Student: What chemical problem does this site pose?

Tutor: The target, a peptidyl-prolyl cis-trans isomerase from Pseudomonadota, mixes greasy side chains with charged ones and exposed loop backbone. A binder has to cover the first while accommodating the rest. All structures and outcomes here are computed, so real binding may differ.

Student: The target sequence is: MAKAESGQKVRVHYSGKLDDGTEFDSSASDGPMELTIGEGDALPAFEQALIGMAPGDTKTVHVPAAEAHGVHFPDMIRTVDRSAIPGSDDLTVGTRISATLMGGVRAYLRILDISDDKVTVDLNHPLAGKDLTYEITLVEFA

The starting binder, our first incumbent, is: MNENLRILVRALRNVIRLAYAMEEALDRGEEIPPEEYELFLVLAEAGVIMIEEYEKIFAGSKAKIDEDLVREFREATERAKEKVRRAKQ

Here is the predicted structure of the unmutated complex.
């Protein structure tokens, strides 16, 4: 029975959940994900978990935040003038906006708080500070 | 490309383009609004943190950050800051 090794191209199904049970990602809608093990197409912990799996095998993998999308850095939360964010359309806390800056540069900012003249944004990855739990099924070698 | 790297590359490229836009505006004799410069500094600092965190998480991975991109990011941000500083004199 062939087992997955570094360097092999595989197709996998997966679902990813946070500690509170929220599903943050899955392969359900797009079909199996194709990757070459060891090429950095996915998190190192995800790719390492594939080693030794045979088609049809399922593994559950816990990935601490520091090995996933990183710890949450308070220093990446910043408060800036609302005028620094052109396109003063409806700003809503908890949403991500697209701001057009000098030279037509578009930046995507997550809004944490809005006051009269200030906006607080979080520049961290949305899943920073979150432990991840993946359920991974090796579908086939590709 | 993994999601962490994709987000990082986009962030660095946006800061680079913003740095170039500020330099071009100064070359035209325009002033950089203080609040837009403040946002530039915030985004540039976030870029530095993102590089460091990516290198930590993906240590040993073959998915490396493009060295030319990092160099351009550092040079463009430093050049833009110096040019703004000189324009204030």
């Amino acid at each position: 029975m062939a087992k997955a090794e570094s360097g092999q191209k595989v197709r996998v199904h997966y679902s990813g959940k946070l500690d509170d049970g929220t599903e943050f990602d899955s392969s359900a809608s797009d079909g199996p994900m194709e990757l070459t093990i060891g090429e950095g197409d996915a998190l190192p912990a995800f790719e390492q978990a594939l080693i030794g799996m045979a088609p049809g095998d399922t593994k559950t993998v816990h990935v601490p935040a520091a090995e996933a999308h990183g710890v949450h850095f308070p220093d990446m939360i910043r408060t800036v003038d609302r005028s620094a964010i052109p396109g003063s359309d409806d700003l809503t806390v908890g949403t991500r906006i697209s701001a057009t800056l000098m030279g037509g540069v578009r930046a995507y900012l997550r809004i944490l708080d809005i006051s009269d003249d200030k906006v607080t944004v979080d520049l961290n990855h949305p899943l920073a500070g979150k432990d991840l739990t993946y359920e991974i099924t090796l579908v086939e070698f590709a | 490309m993994n999601e962490n790297l994709r987000i990082l590359v986009r962030a660095l490229r946006n800061v680079i383009r913003l740095a170039y836009a500020m330099e071009e505006a100064l070359d035209r004799g325009e002033e950089i609004p203080p609040e837009e410069y403040e946002l530039f500094l915030v985004l540039a600092e976030a870029g530095v943190i993102m590089i460091e965190e990516y290198e930590k998480i993906f240590a040993g991975s073959k998915a490396k950050i493009d060295e030319d991109l990092v160099r351009e990011f550092r040079e463009a941000t430093e050049r833009a800051k110096e040019k703004v500083r000189r324009a204030k004199q």

Would A21->W/I57->Y be a step backward?

Tutor: Yes, predicted binding worsens greatly. Binder A21, in helix 1, lies against the target's M102, and I57, in helix 2, against its E67 and H69. The variant has no reliable pose. Either ring might crowd the interface.

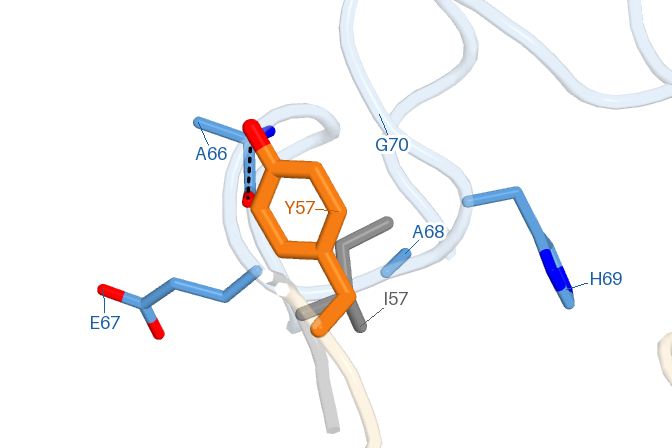
I57->Y near target E67 and H69, with the old side chain gray, the new one orange and target residues blue. Each close-up shows one of several predicted models, with close polar atoms joined by dashes; the text follows the consensus of the predictions, so the two can differ.

Student: Is the effect of E53->D on affinity positive, negative or null?

Tutor: Negative, by prediction. Binder E53, in helix 2, rests on the target's F73, and with aspartate no trustworthy pose emerges. The charge is unchanged, so the shorter reach may be responsible.

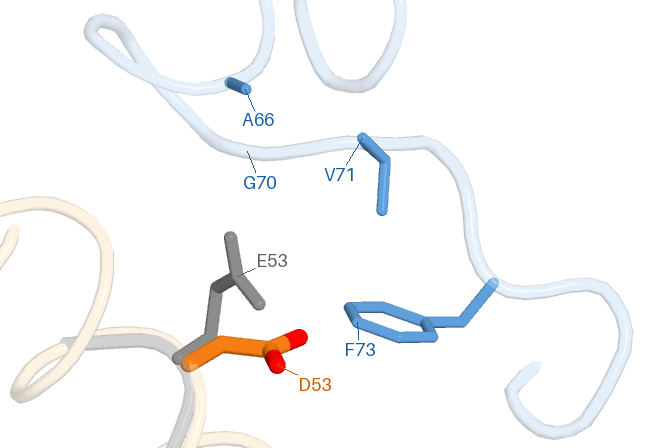
E53->D, laid onto the earlier pose, near target G70, V71 and F73.

Student: How does binding shift, if at all, with E35->Q/V42->I?

Tutor: Sharply upward in the model, making a new incumbent. In helix 2, Q35 keeps glutamate's contacts with the target's D81 and A84 and adds a hydrogen bond to its S83. I42, like valine, lies against target R78, and binder N2 gains contact with target D41. Removing a negative charge beside D81 plausibly helps, but neither edit is isolated.

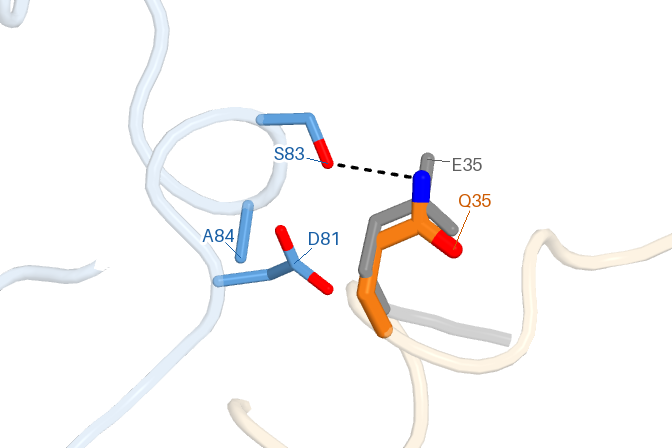
E35->Q beside target D81, S83 and A84.

Student: Does I49->R set the binder back?

Tutor: No, it is a predicted step forward, and is kept. Isoleucine, in helix 2, touches the target's F73 and M76. Arginine retains F73 and forms a salt bridge with target D75. That pairing seems to outweigh losing M76 and the contact of binder L43 with target L123.

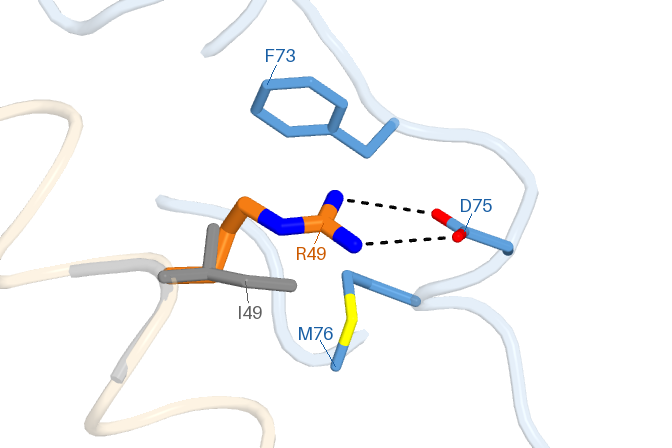
I49->R beside target F73, D75 and M76.

Student: Is M22->F/S61->I positive, negative or null?

Tutor: Strongly negative, as modelled. Binder M22, in helix 1, sits against the target's M102, while S61, in a loop, grazes its G40. The variant has no dependable pose, so contacts cannot show which edit is responsible.

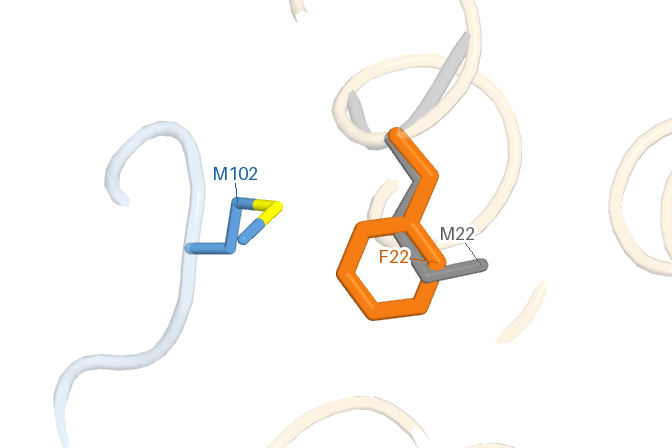
M22->F, laid onto the earlier pose, near target M102.

Student: Which way does binding move with L39->W/A46->L/E53->Q?

Tutor: Upward, by prediction, and all three helix 2 edits join the incumbent. L39 touches the target's A84 and L101, whereas W39 spans its V80, L101, L109 and L123 and hydrogen bonds to the A84 backbone. L46 adds target F73 and M76 to alanine's contact with L123. Q53 keeps target F73, adds G70, and hydrogen bonds to the backbone of H69 and V71.

Elsewhere, binder E36 gains target L101 and a bond to the M102 backbone, and binder L43 reaches target A107. Binder N4 and I57 lose target H69, and N14 loses its bond to target R106. Fuller hydrophobic packing and backbone pairing probably both help, though the credit cannot be divided.

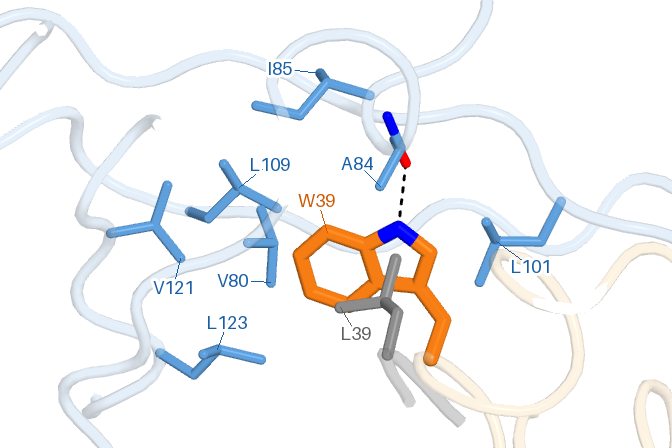
L39->W among target V80, A84, L101, L109 and L123.

Student: Would N4->Q/N14->D/M50->K be a step backward?

Tutor: No, the prediction is more like standing still, so the incumbent stays. In helix 1, Q4 keeps asparagine's bond to the target's A68 backbone and touches its H69, while D14 still meets target V105. In helix 2, M50 has no steady partner, and lysine only brushes target H69, F73 and H125. Binder Q53 loses its H69 bond.

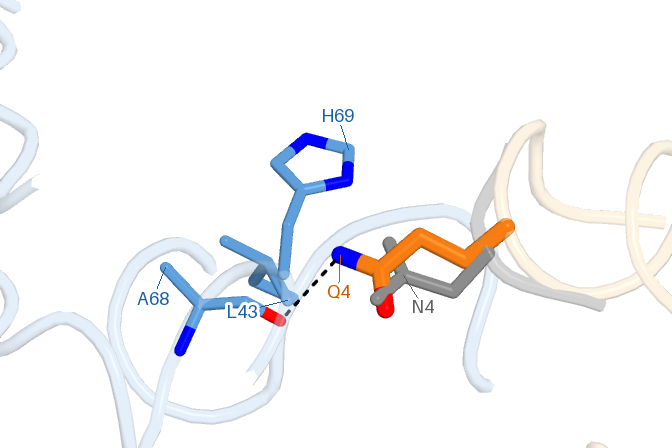
N4->Q near target L43, A68 and H69.

Student: What is the effect of N4->Q/I32->V?

Tutor: Null, as computed. Binder Q4 gives up the target's A68 backbone, instead touching its L43 and H69 and hydrogen bonding to H69. In the binder's loop, the smaller V32 retains only a faint touch of target M102, apparently at little cost.

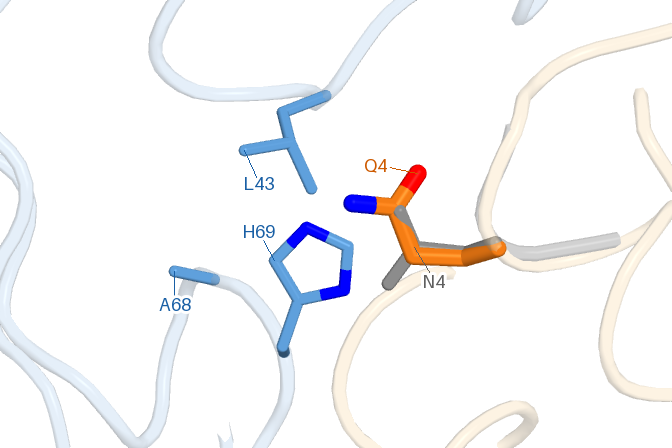
N4->Q beside target L43, A68 and H69.

Student: Does binding shift with N4->Q/Y20->R?

Tutor: It isn't expected to. Binder Q4 again trades target A68 for L43 and H69, and Q53 loses its H69 bond. Position 20, in helix 1, has no steady target contact with either residue, which may explain the tolerance.

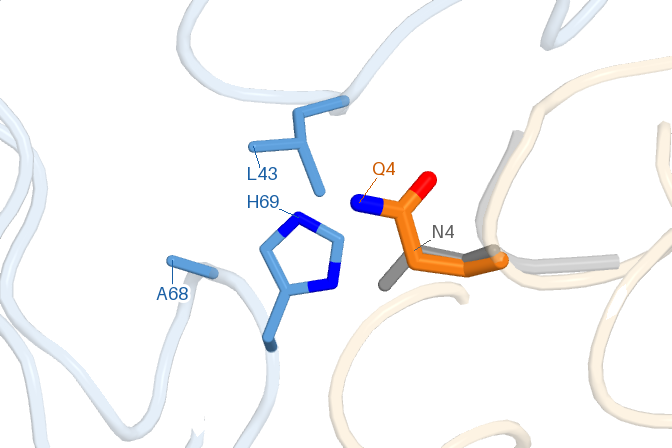
N4->Q with target L43, A68 and H69.

Student: Is E45->D a step backward?

Tutor: No, predicted binding holds level. Binder E45, in helix 2, forms a salt bridge with the target's R78. Aspartate loses it, but stays against target M76 and near the like-charged D75. Binder R49 gains M76, and Q53 loses its H69 bond. The bridge appears dispensable.

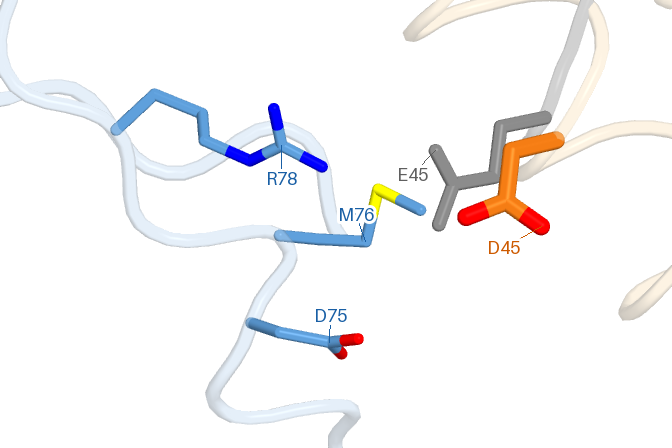
E45->D near target D75, M76 and R78.

Student: Is A25->R/Q53->R/I57->R positive, negative or null?

Tutor: Heavily negative in the prediction, with no credible pose. In the incumbent, helix 1's A25 skims the target's M102, Q53 bonds to its H69 and V71 backbone, and I57 meets its E67. Arginine may be unable to replace glutamine's close fit, but any of the edits could contribute.

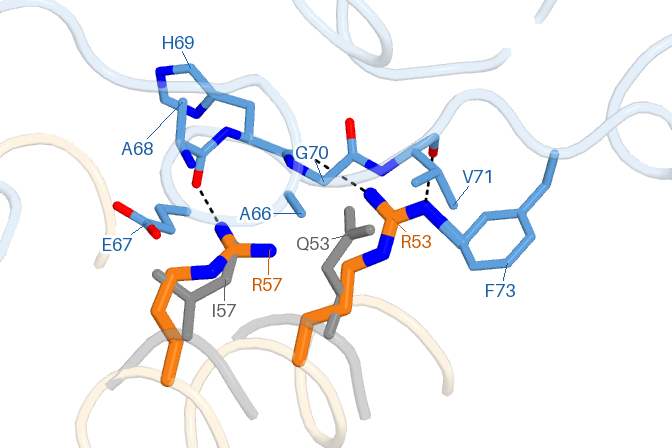
I57->R/Q53->R near target E67, H69, G70, V71 and F73.

Student: How does binding respond to N4->Q/A25->V?

Tutor: It doesn't shift in the model. Binder Q4 swaps target A68 for L43 and H69. V25 settles against target M102, which alanine only skims, yet the extra contact brings no evident gain.

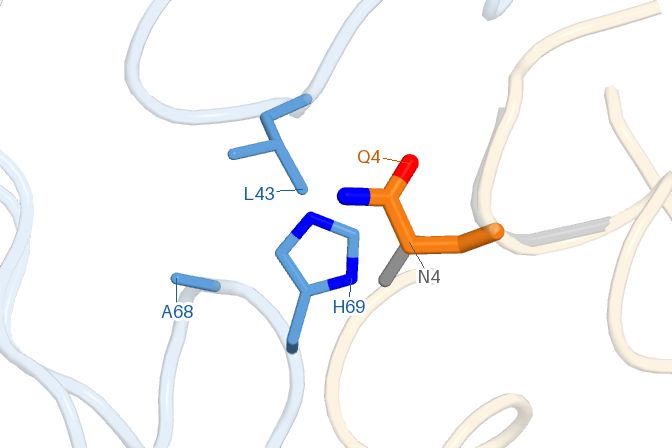
N4->Q alongside target L43, A68 and H69.

Student: Would M22->I cost the binder ground?

Tutor: No, it is predicted to stand still. Both side chains lie against the target's M102, suggesting that another aliphatic residue serves equally well.

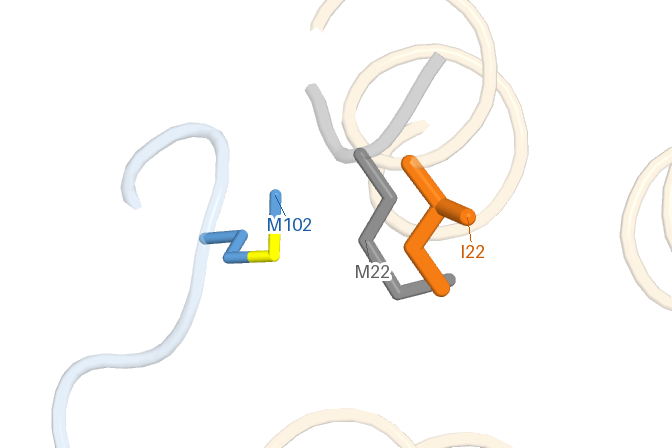
M22->I beside target M102.

Student: What does I32->V/E45->D do to affinity?

Tutor: The computed effect is null. Binder V32 loosens its contact with target M102, and D45 loses the bridge to target R78. Again, binder R49 picks up target M76 and Q53 drops its H69 bond. Even together, these losses seem tolerable.

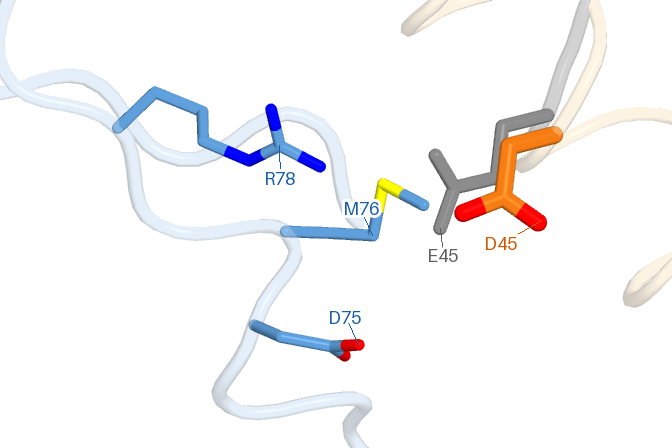
E45->D beside target D75, M76 and R78.

Student: Does N4->Q alone shift binding?

Tutor: Not in the prediction. Binder Q4 leaves the target's A68 backbone for its L43 and H69, bonding to the latter, while Q53 loses its own H69 bond. It looks like an even exchange.

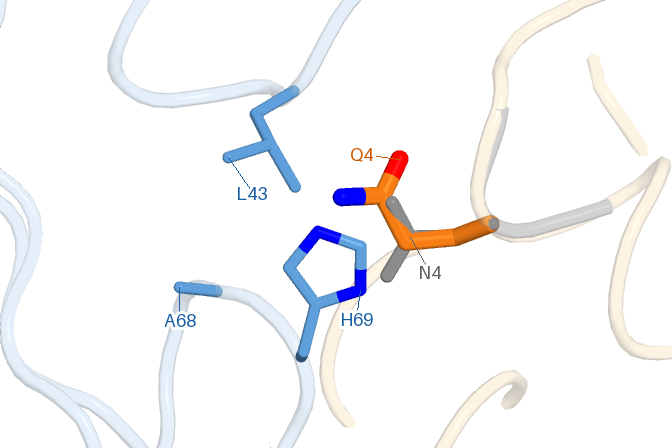
N4->Q next to target L43, A68 and H69.

Student: Would N4->A/A25->R/R49->I be a step backward?

Tutor: Yes, modelled binding worsens greatly. Binder A4 loses the target's A68 backbone, and R25 presses against its M102. I49 keeps target F73 and regains M76 but forfeits the D75 salt bridge. Binder L46 also loses F73, and Q53 its H69 bond. Since I49->R helps alone, reversing it probably explains part of the drop.

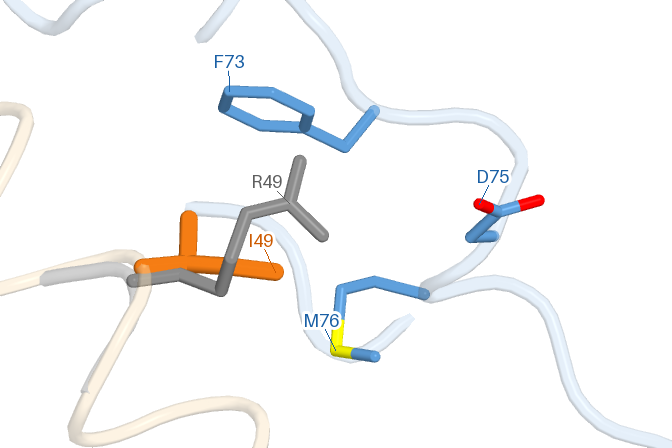
R49->I beside target F73, D75 and M76.

Student: Which design comes out best?

Tutor: The incumbent carrying E35->Q/L39->W/V42->I/A46->L/I49->R/E53->Q, with a confident pose and far better predicted binding than the start: MNENLRILVRALRNVIRLAYAMEEALDRGEEIPPQEYEWFLILAELGVRMIEQYEKIFAGSKAKIDEDLVREFREATERAKEKVRRAKQ

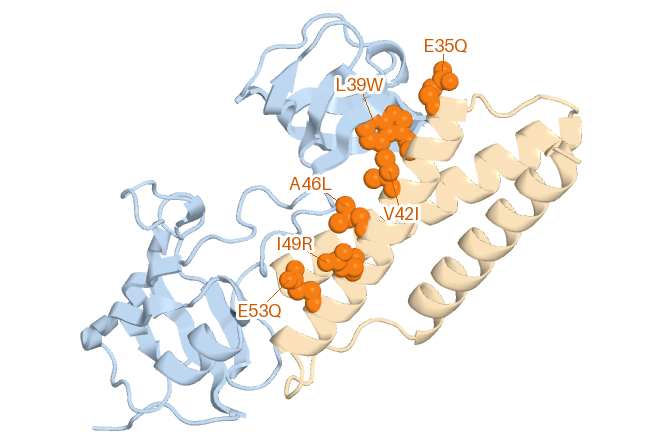
The final complex, with the target pale blue, the binder pale orange and changed side chains as orange spheres.

Student: So what does this target want?

Tutor: The predictions favor an interface carried largely by helix 2. The clearest single preference is arginine at binder position 49, facing target D75. Supported only in combination are tryptophan at 39 and leucine at 46, covering the target's hydrophobic surface around L123; glutamine at 53, pairing with its loop backbone; and glutamine at 35 with isoleucine at 42, near its D81 and R78. Binder L18, A21, M22 and I32 supply nonpolar cover for target M102.

The predictions argue against shortening position 53 to aspartate or giving up R49. They also urge caution with aromatics at 21, 22 or 57, isoleucine at 61, alanine at 4, and arginine at 25, 53 or 57, though each appears only alongside other edits. Conservative swaps at 4, 22, 32 and 45 are expected to change little.